# Mutating a minibinder against a DUF6970 protein

The target was a DUF6970 domain-containing protein from Bacteroidota, or possibly one domain of it.

Target sequence: MRALVLLFLTSTLALTAASCEKIEVAGGTPKCIEKEIREFNQTSSCDDASVSEYWFQNKTVFTFEPGTCGADMATPVYDAKCNRLGSLGGIQGNTKINGEDFSNAEFVRVVWEK

Starting binder: NEEIEKLLRKNIRDIKILIQFEKQQKQLQQQGGKQAENQQKMVKWKIEQRIYMIEYRLQEIIRLQQQQ

Predicted complex (target, then binder):
């Protein structure tokens, strides 16, 4: 009885600690991006925020879309090492990341939505 | 199912947003100029993003229904 209860409690704690924010991030996502997603989930105000993977300028990049609850919201873009490359949209309607229109990027997959 | 209902509501919202983006795209095509061209590229990308999200949620709905 005590051993089974301890195993159940430790398993429950491990599961809750690993998924305490109820985040399901696509497998193969860089760990630093997963960390940024956890923070984004906590700080973003929209209920439809998401993160997607793209192929752009011969490398994997990630867009942190804040959602549709506000006007002129910006979309940060990170590389697979979590270097911020810039942002899309905002008041100026920026279309470029590292000098190139992001419309040239190839969508790969959604890695997380709120 | 509550989870499926949430996904469907998000898809319906995105479809309404897509209709507004398509109207905006048409208006920008009539304006011309460099500012309008940059806005057209951003609206096109936003349209594509909404479509990807809708497809993603539809696949998730199918997966959830197959668990029943």

Every structure and effect described here was predicted, and none was measured.

## Trial 1: Y52W

With Y52W in place, the binder was predicted to underperform its parent, the starting design. In the binder's second helix, Y52 had rested against target F107. Tryptophan kept that contact and reached target Y54, but binder W45 lost its own packing on Y54. The larger ring may have crowded a useful neighbour, despite new contacts elsewhere.

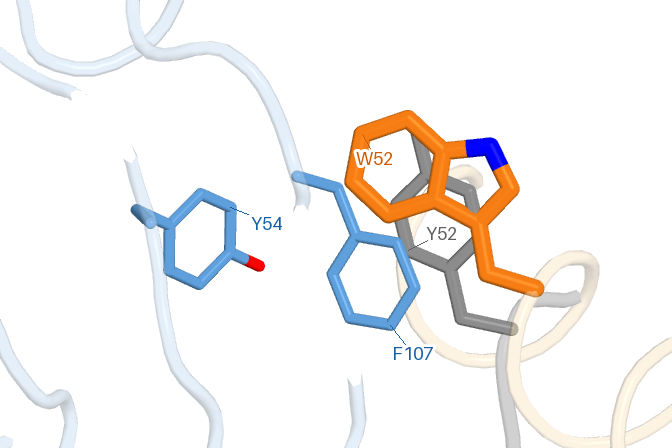
Y52W beside target Y54 and F107, with the old side chain gray, the new one orange and target residues blue. Dashes in these pictures mark polar contacts in a single prediction; the text goes by what most predictions agree on, which may be fewer bonds.

## Trial 2: R57M

The R57M variant's predicted grip was far looser than the parent's. R57, in the second helix, had packed against target E113 and formed a salt bridge with it. Methionine cannot pair with a carboxylate, and the variant could not be placed reliably on the target, suggesting that this charge helped anchor the binder.

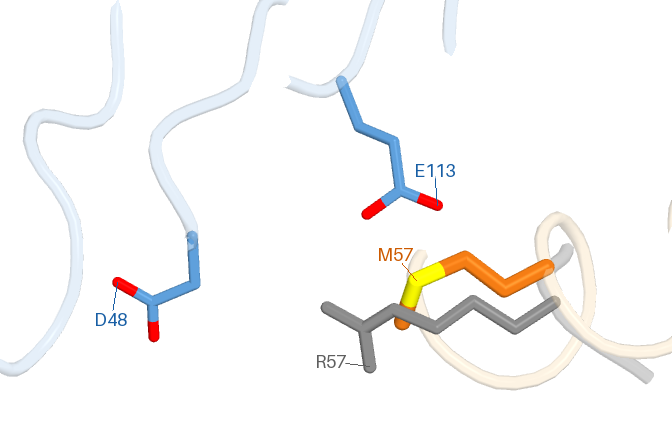
R57M near target D48 and E113, with the variant laid onto the parent's pose.

## Trial 3: R13K and Y56R

For R13K with Y56R, the prediction was much weaker binding. R13, in the first helix, had formed a salt bridge with target D47, while Y56, in the second, had lain against target V110 and E113. No dependable binding arrangement emerged. Lysine preserved the charge at 13, making loss of the ring at 56 the likelier cause, but the effects were not separated.

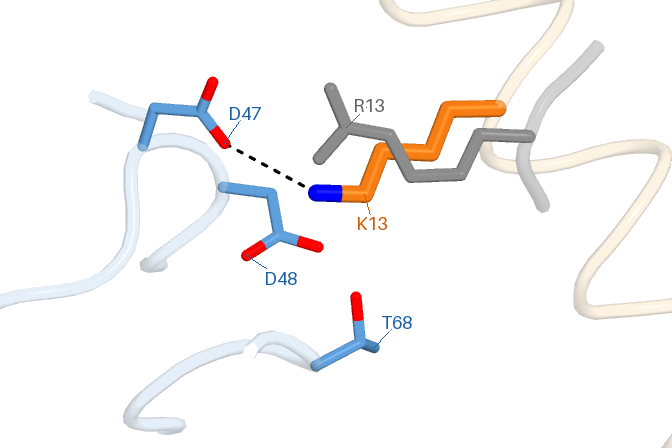
R13K near target D47, D48 and T68.

## Trial 4: Q49N

With Q49N in place, the binder was predicted to outbind the parent. Q49, in the second helix, had only grazed target S52, Y54 and F107. Asparagine, one methylene shorter, hydrogen-bonded to Y54, probably because its amide sat at a more suitable distance. Binder Q35 and Q39 also gained hydrogen bonds to the backbone of target I91, and binder F21 replaced I17 against target T68. This variant became the parent.

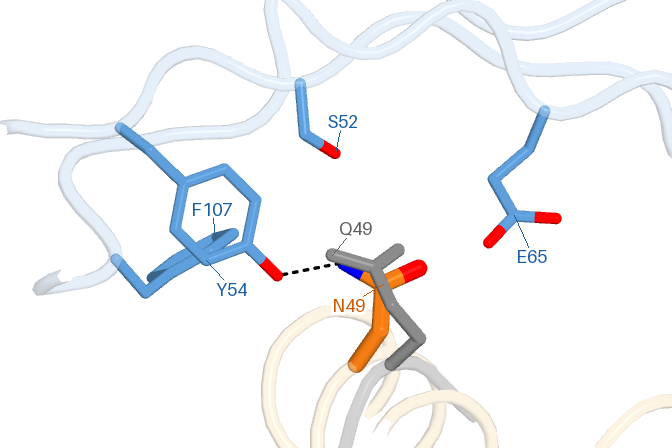
Q49N among target S52, Y54, E65 and F107.

## Trial 5: M42W and R57M

The variant carrying M42W and R57M had a far looser computed grip. M42, in the second helix, had packed against target L88, G89, G93, N94 and T95, and R57 had paired with target E113. The new complex had no trustworthy model. Since R57M alone had already been very damaging, the trial said little about tryptophan at 42.

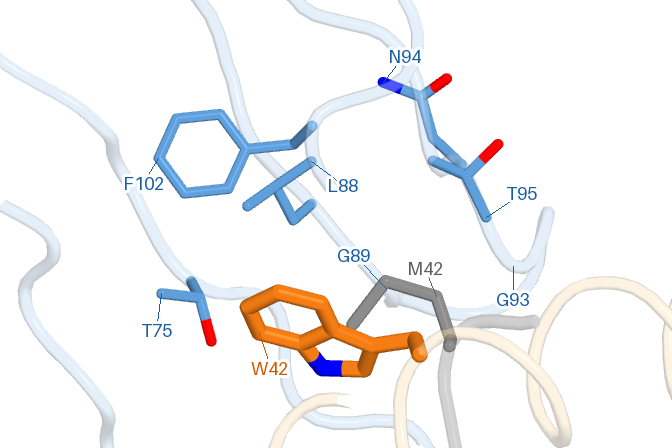
M42W among target T75, L88, G89, G93, N94, T95 and F102.

## Trial 6: K41L and N49K

K41L with N49K was predicted to bind much more loosely. In the second helix, K41 had touched target T95 and formed a salt bridge with D101; leucine made no lasting contact. K49 exchanged the hydrogen bond to target Y54 for one to target S50, a salt bridge with E65 and packing on V110. The binder's hydrogen bonds to the target I91 backbone also disappeared. Either mutation could have been responsible, and the new contacts evidently did not compensate.

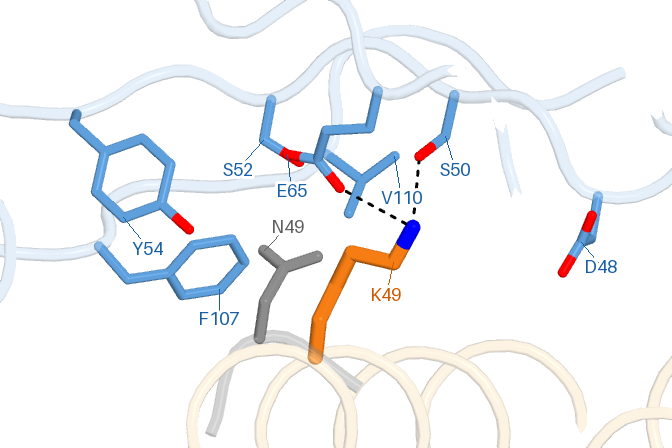
N49K among target D48, S50, S52, Y54, E65, F107 and V110.

## Trial 7: M42F

With M42F in place, the binder was predicted to outbind the parent by a wide margin. Methionine had spread across target L88, G89 and the loop from G93 to T95, whereas phenylalanine settled on L88 and G89. A rigid, flat ring may fit a leucine and an exposed glycine backbone better than a flexible chain does. Binder W45 also gained packing on target T75, and binder R50 a salt bridge with target E65, while K41 eased off target T95. M42F was carried forward.

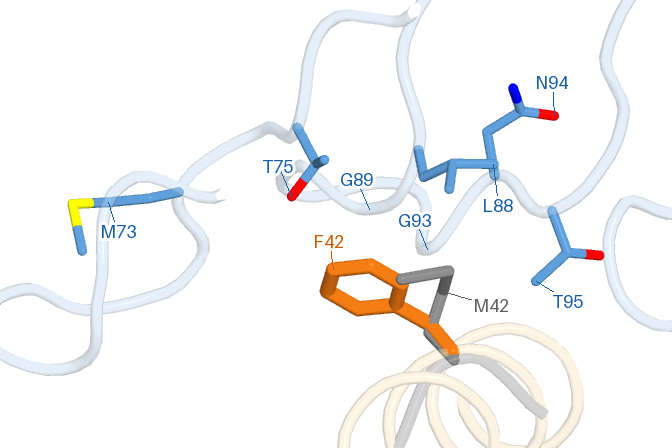
M42F among target M73, T75, L88, G89, G93, N94 and T95.

## Trial 8: K41R

The K41R variant's modelled grip was about the same as before. In this parent, K41 only brushed target T95 and D101, and arginine did likewise. The two positive side chains seemed interchangeable here, and lysine stayed.

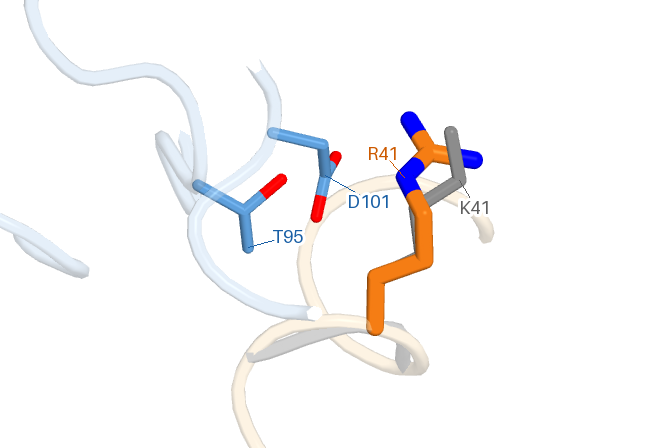
K41R near target T95 and D101.

## Trial 9: Q20M

For Q20M, predicted binding was essentially unchanged. Q20, in the first helix, had made no persistent contact. Methionine reached target T68, while binder R50 lost its salt bridge with target E65. The changes may have offset each other, or both may have mattered little. The mutation was not kept.

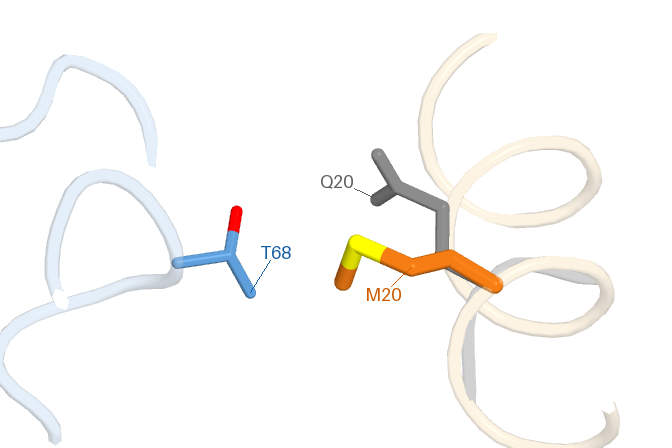
Q20M beside target T68.

## Trial 10: Q25M and Y52S

With Q25M and Y52S in place, the binder was predicted to outbind the parent. Position 25, in the first helix, had no stable contact with the target before or after. At 52, serine still packed against target F107 despite its small size. Together with the Y52W result, this suggested that less bulk suited the site, although methionine's greater helix propensity could also have helped. Neither mutation was tested alone, and both entered the parent.

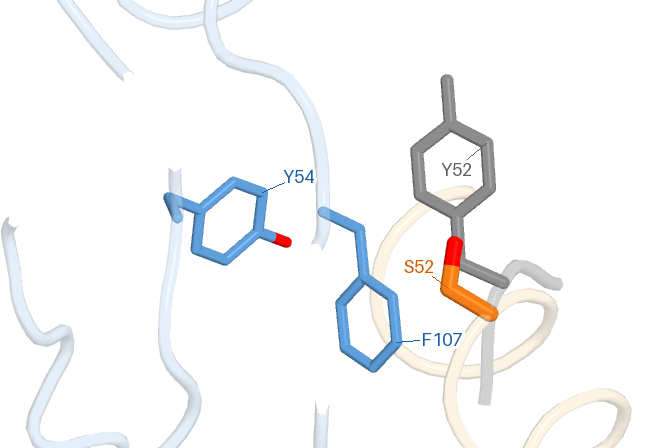
Y52S near target Y54 and F107.

## Trial 11: N38S

The N38S variant's expected grip was no tighter or looser than before. N38, in the second helix, had packed against target G93. Serine instead hydrogen-bonded to the backbone of target Q92 and G93. Exposed backbone can also bond with water, which may explain the even trade. The parent kept N38.

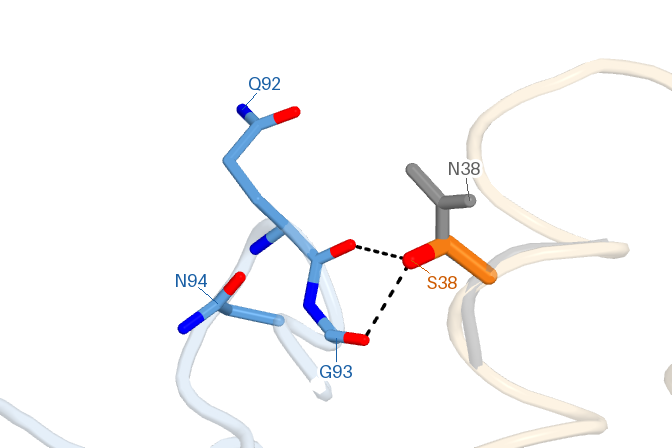
N38S beside target Q92, G93 and N94.

## Trial 12: E3M and K6L

E3M with K6L was predicted to bind much as the parent did. Both positions lay near the start of the first helix, and neither engaged the target consistently in either version. The added hydrophobic side chains apparently found nothing to pack against on the target, and were not retained.

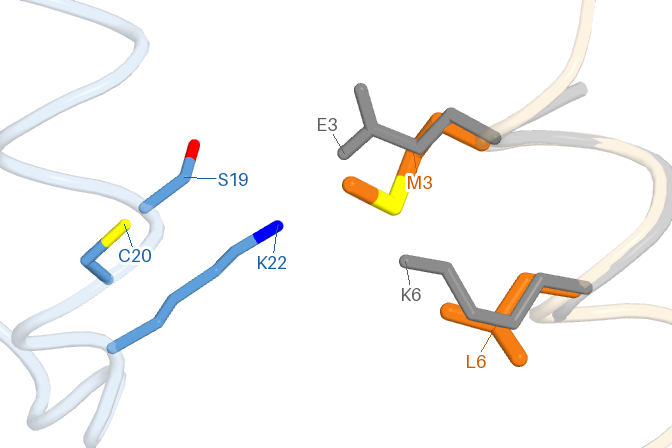
E3M and K6L, shown with target S19, C20 and K22.

## Trial 13: R50A

With R50A in place, the binder was predicted to underperform the parent. From the second helix, R50 had formed salt bridges with target D48 and E65. Alanine reached neither, and binder F21 lost its packing on target T68. Binder K46 took over the pairing with E65, but D48 lost its salt bridge, a plausible reason for the decline.

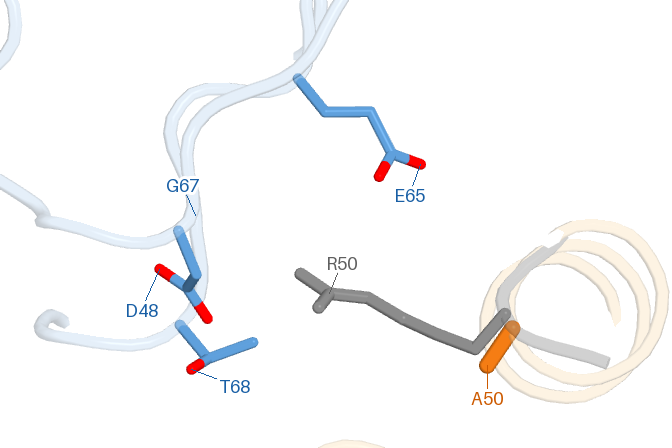
R50A near target D48, E65, G67 and T68.

## Trial 14: R50K

The R50K variant's predicted grip roughly equalled the parent's. Lysine kept the salt bridge with target D48 but not the one with E65. Binder N49 also lost a hydrogen bond to E65, while binder R13 gained one to the target D47 backbone. Set beside R50A, this suggested that a positive charge reaching D48 was the main requirement. Arginine remained.

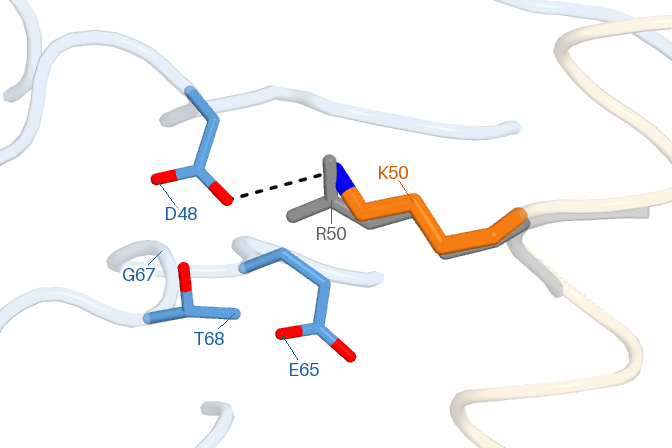
R50K near target D48, E65, G67 and T68.

## Trial 15: K41Y

For K41Y, the prediction was looser binding. Lysine had lightly touched target T95 and D101, and tyrosine only skimmed T95. Such faint contacts hardly explained the result. Because arginine had been tolerated, a positive charge near D101 may have helped even without a firm salt bridge.

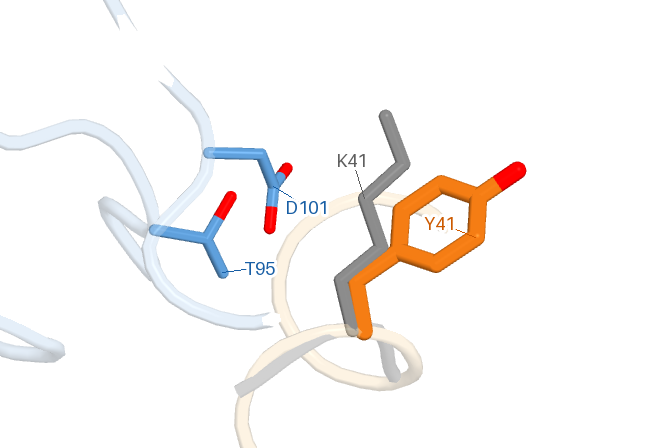
K41Y near target T95 and D101.

## Trial 16: Q35H

With Q35H in place, the binder was predicted to match the parent. Q35, in the second helix, had hydrogen-bonded to the backbone of target I91. Histidine merely grazed that residue, and binder Q39 lost its packing on target G93. These peripheral contacts appeared dispensable, but the mutation offered no gain and was set aside.

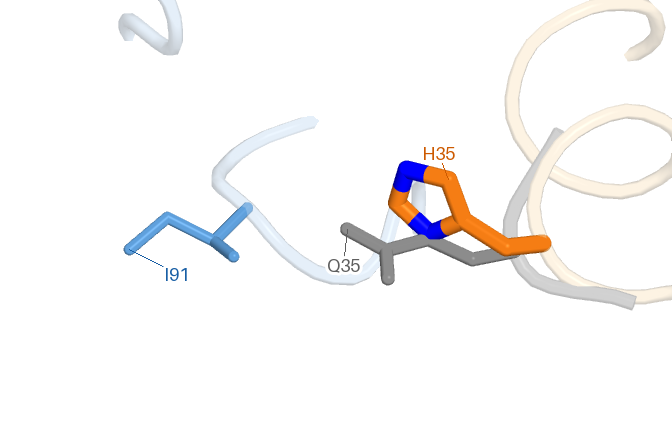
Q35H beside target I91.

## Trial 17: I17Q

The I17Q variant's computed grip was about as tight as before. I17, in the first helix, had made only glancing contact with target D48 and T68. Glutamine packed against T68 and hydrogen-bonded to it, and binder M53 gained packing on target S50. However, binder D14 approached the like-charged target D48, and binder N49 lost its hydrogen bond to target E65. Gains and losses may have cancelled, and I17 stayed.

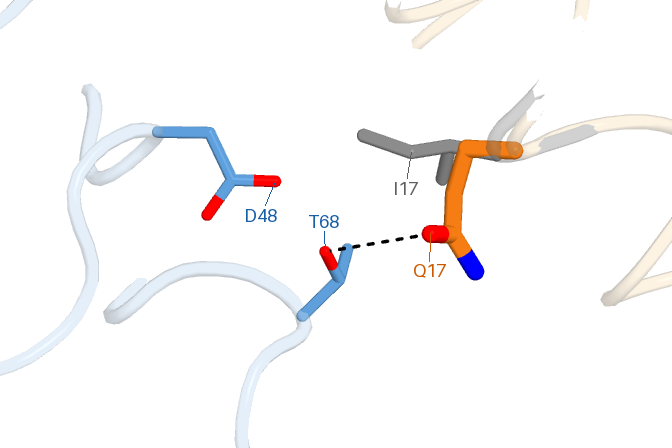
I17Q near target D48 and T68.

## Trial 18: F42M and Y56R

F42M with Y56R was predicted to bind far more loosely. Methionine at 42 kept target L88 but traded G89 for T95. Y56 had covered target F107, R109 and V110, whereas arginine retained only V110 and may have been repelled by R109. Binder N38 and Q39 also lost contacts with the target's glycine-rich loop, and binder R13 its salt bridge with target E113, although other contacts formed. Reversing the favorable M42F probably contributed. Y56R had now appeared in two much weaker variants, but never alone.

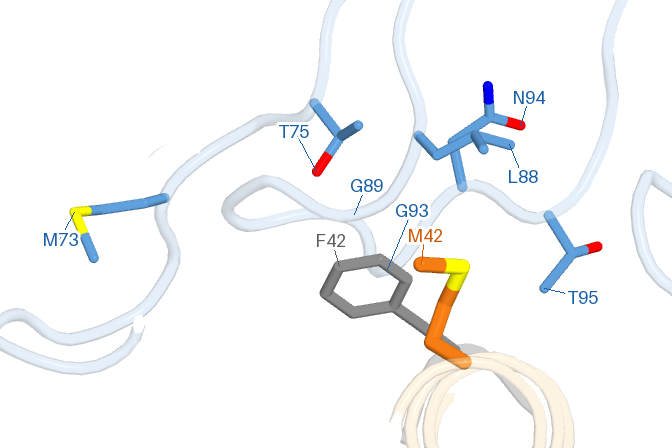
F42M among target M73, T75, L88, G89, G93, N94 and T95.

## Trial 19: W45A

With W45A in place, the binder was predicted to fall far short of the parent. W45, in the second helix, had packed against target Y54, T63, L88 and F102 and hydrogen-bonded to Y54. Alanine lost all of this, and binder N38 and Q39 lost contacts with target G90 and G93. A new salt bridge from binder K46 to target E65 did not make up the difference. The indole, which combines a broad nonpolar face with a hydrogen-bond donor, appeared to be a central anchor.

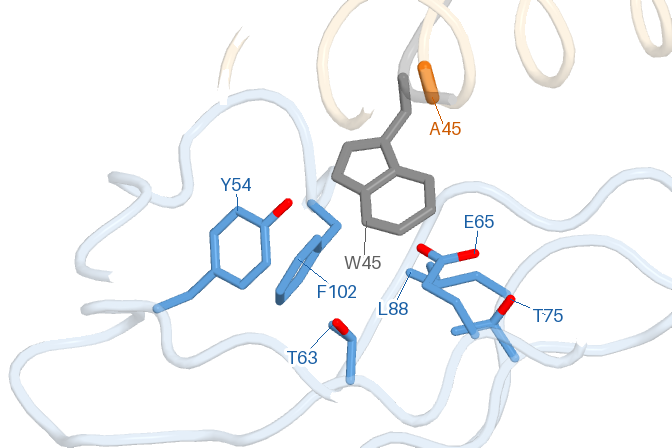
W45A among target Y54, T63, E65, T75, L88 and F102.

## The final design

The best design was the one from trial 10, carrying Q25M, M42F, Q49N and Y52S. It was predicted to bind far better than the starting design, and its interface was modelled with confidence.

Final binder: NEEIEKLLRKNIRDIKILIQFEKQMKQLQQQGGKQAENQQKFVKWKIENRISMIEYRLQEIIRLQQQQ

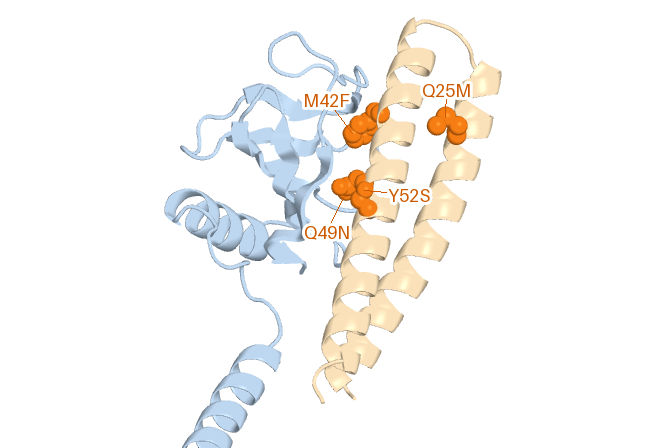
The whole final complex, with the target pale blue, the binder pale orange and side chains that differ from the start as orange spheres.

## What this target wants from a binder

The predictions favored an aromatic core on the binder's second helix: tryptophan at 45 against target Y54, T63, L88 and F102, and phenylalanine at 42 over target L88 and G89. Beside it, they favored a short amide at 49, bonding to target Y54. Tyrosine at 56, across target F107, R109 and V110, and serine at 52, against F107, also looked suitable, though the evidence for both came from paired mutations, as did that for methionine at 25.

Around this core, the predictions favored positive charges facing the target's acidic residues: arginine at 57 for E113, and arginine or lysine at 50 for D48 and at 41 near D101.

They argued against stripping those charges, shrinking W45 or enlarging position 52 to tryptophan, and less certainly against arginine at 56 or lysine at 49. The mutations tried at binder positions 3, 6, 17, 20, 35 and 38 left predicted binding about the same, even when they added a hydrogen bond or new packing.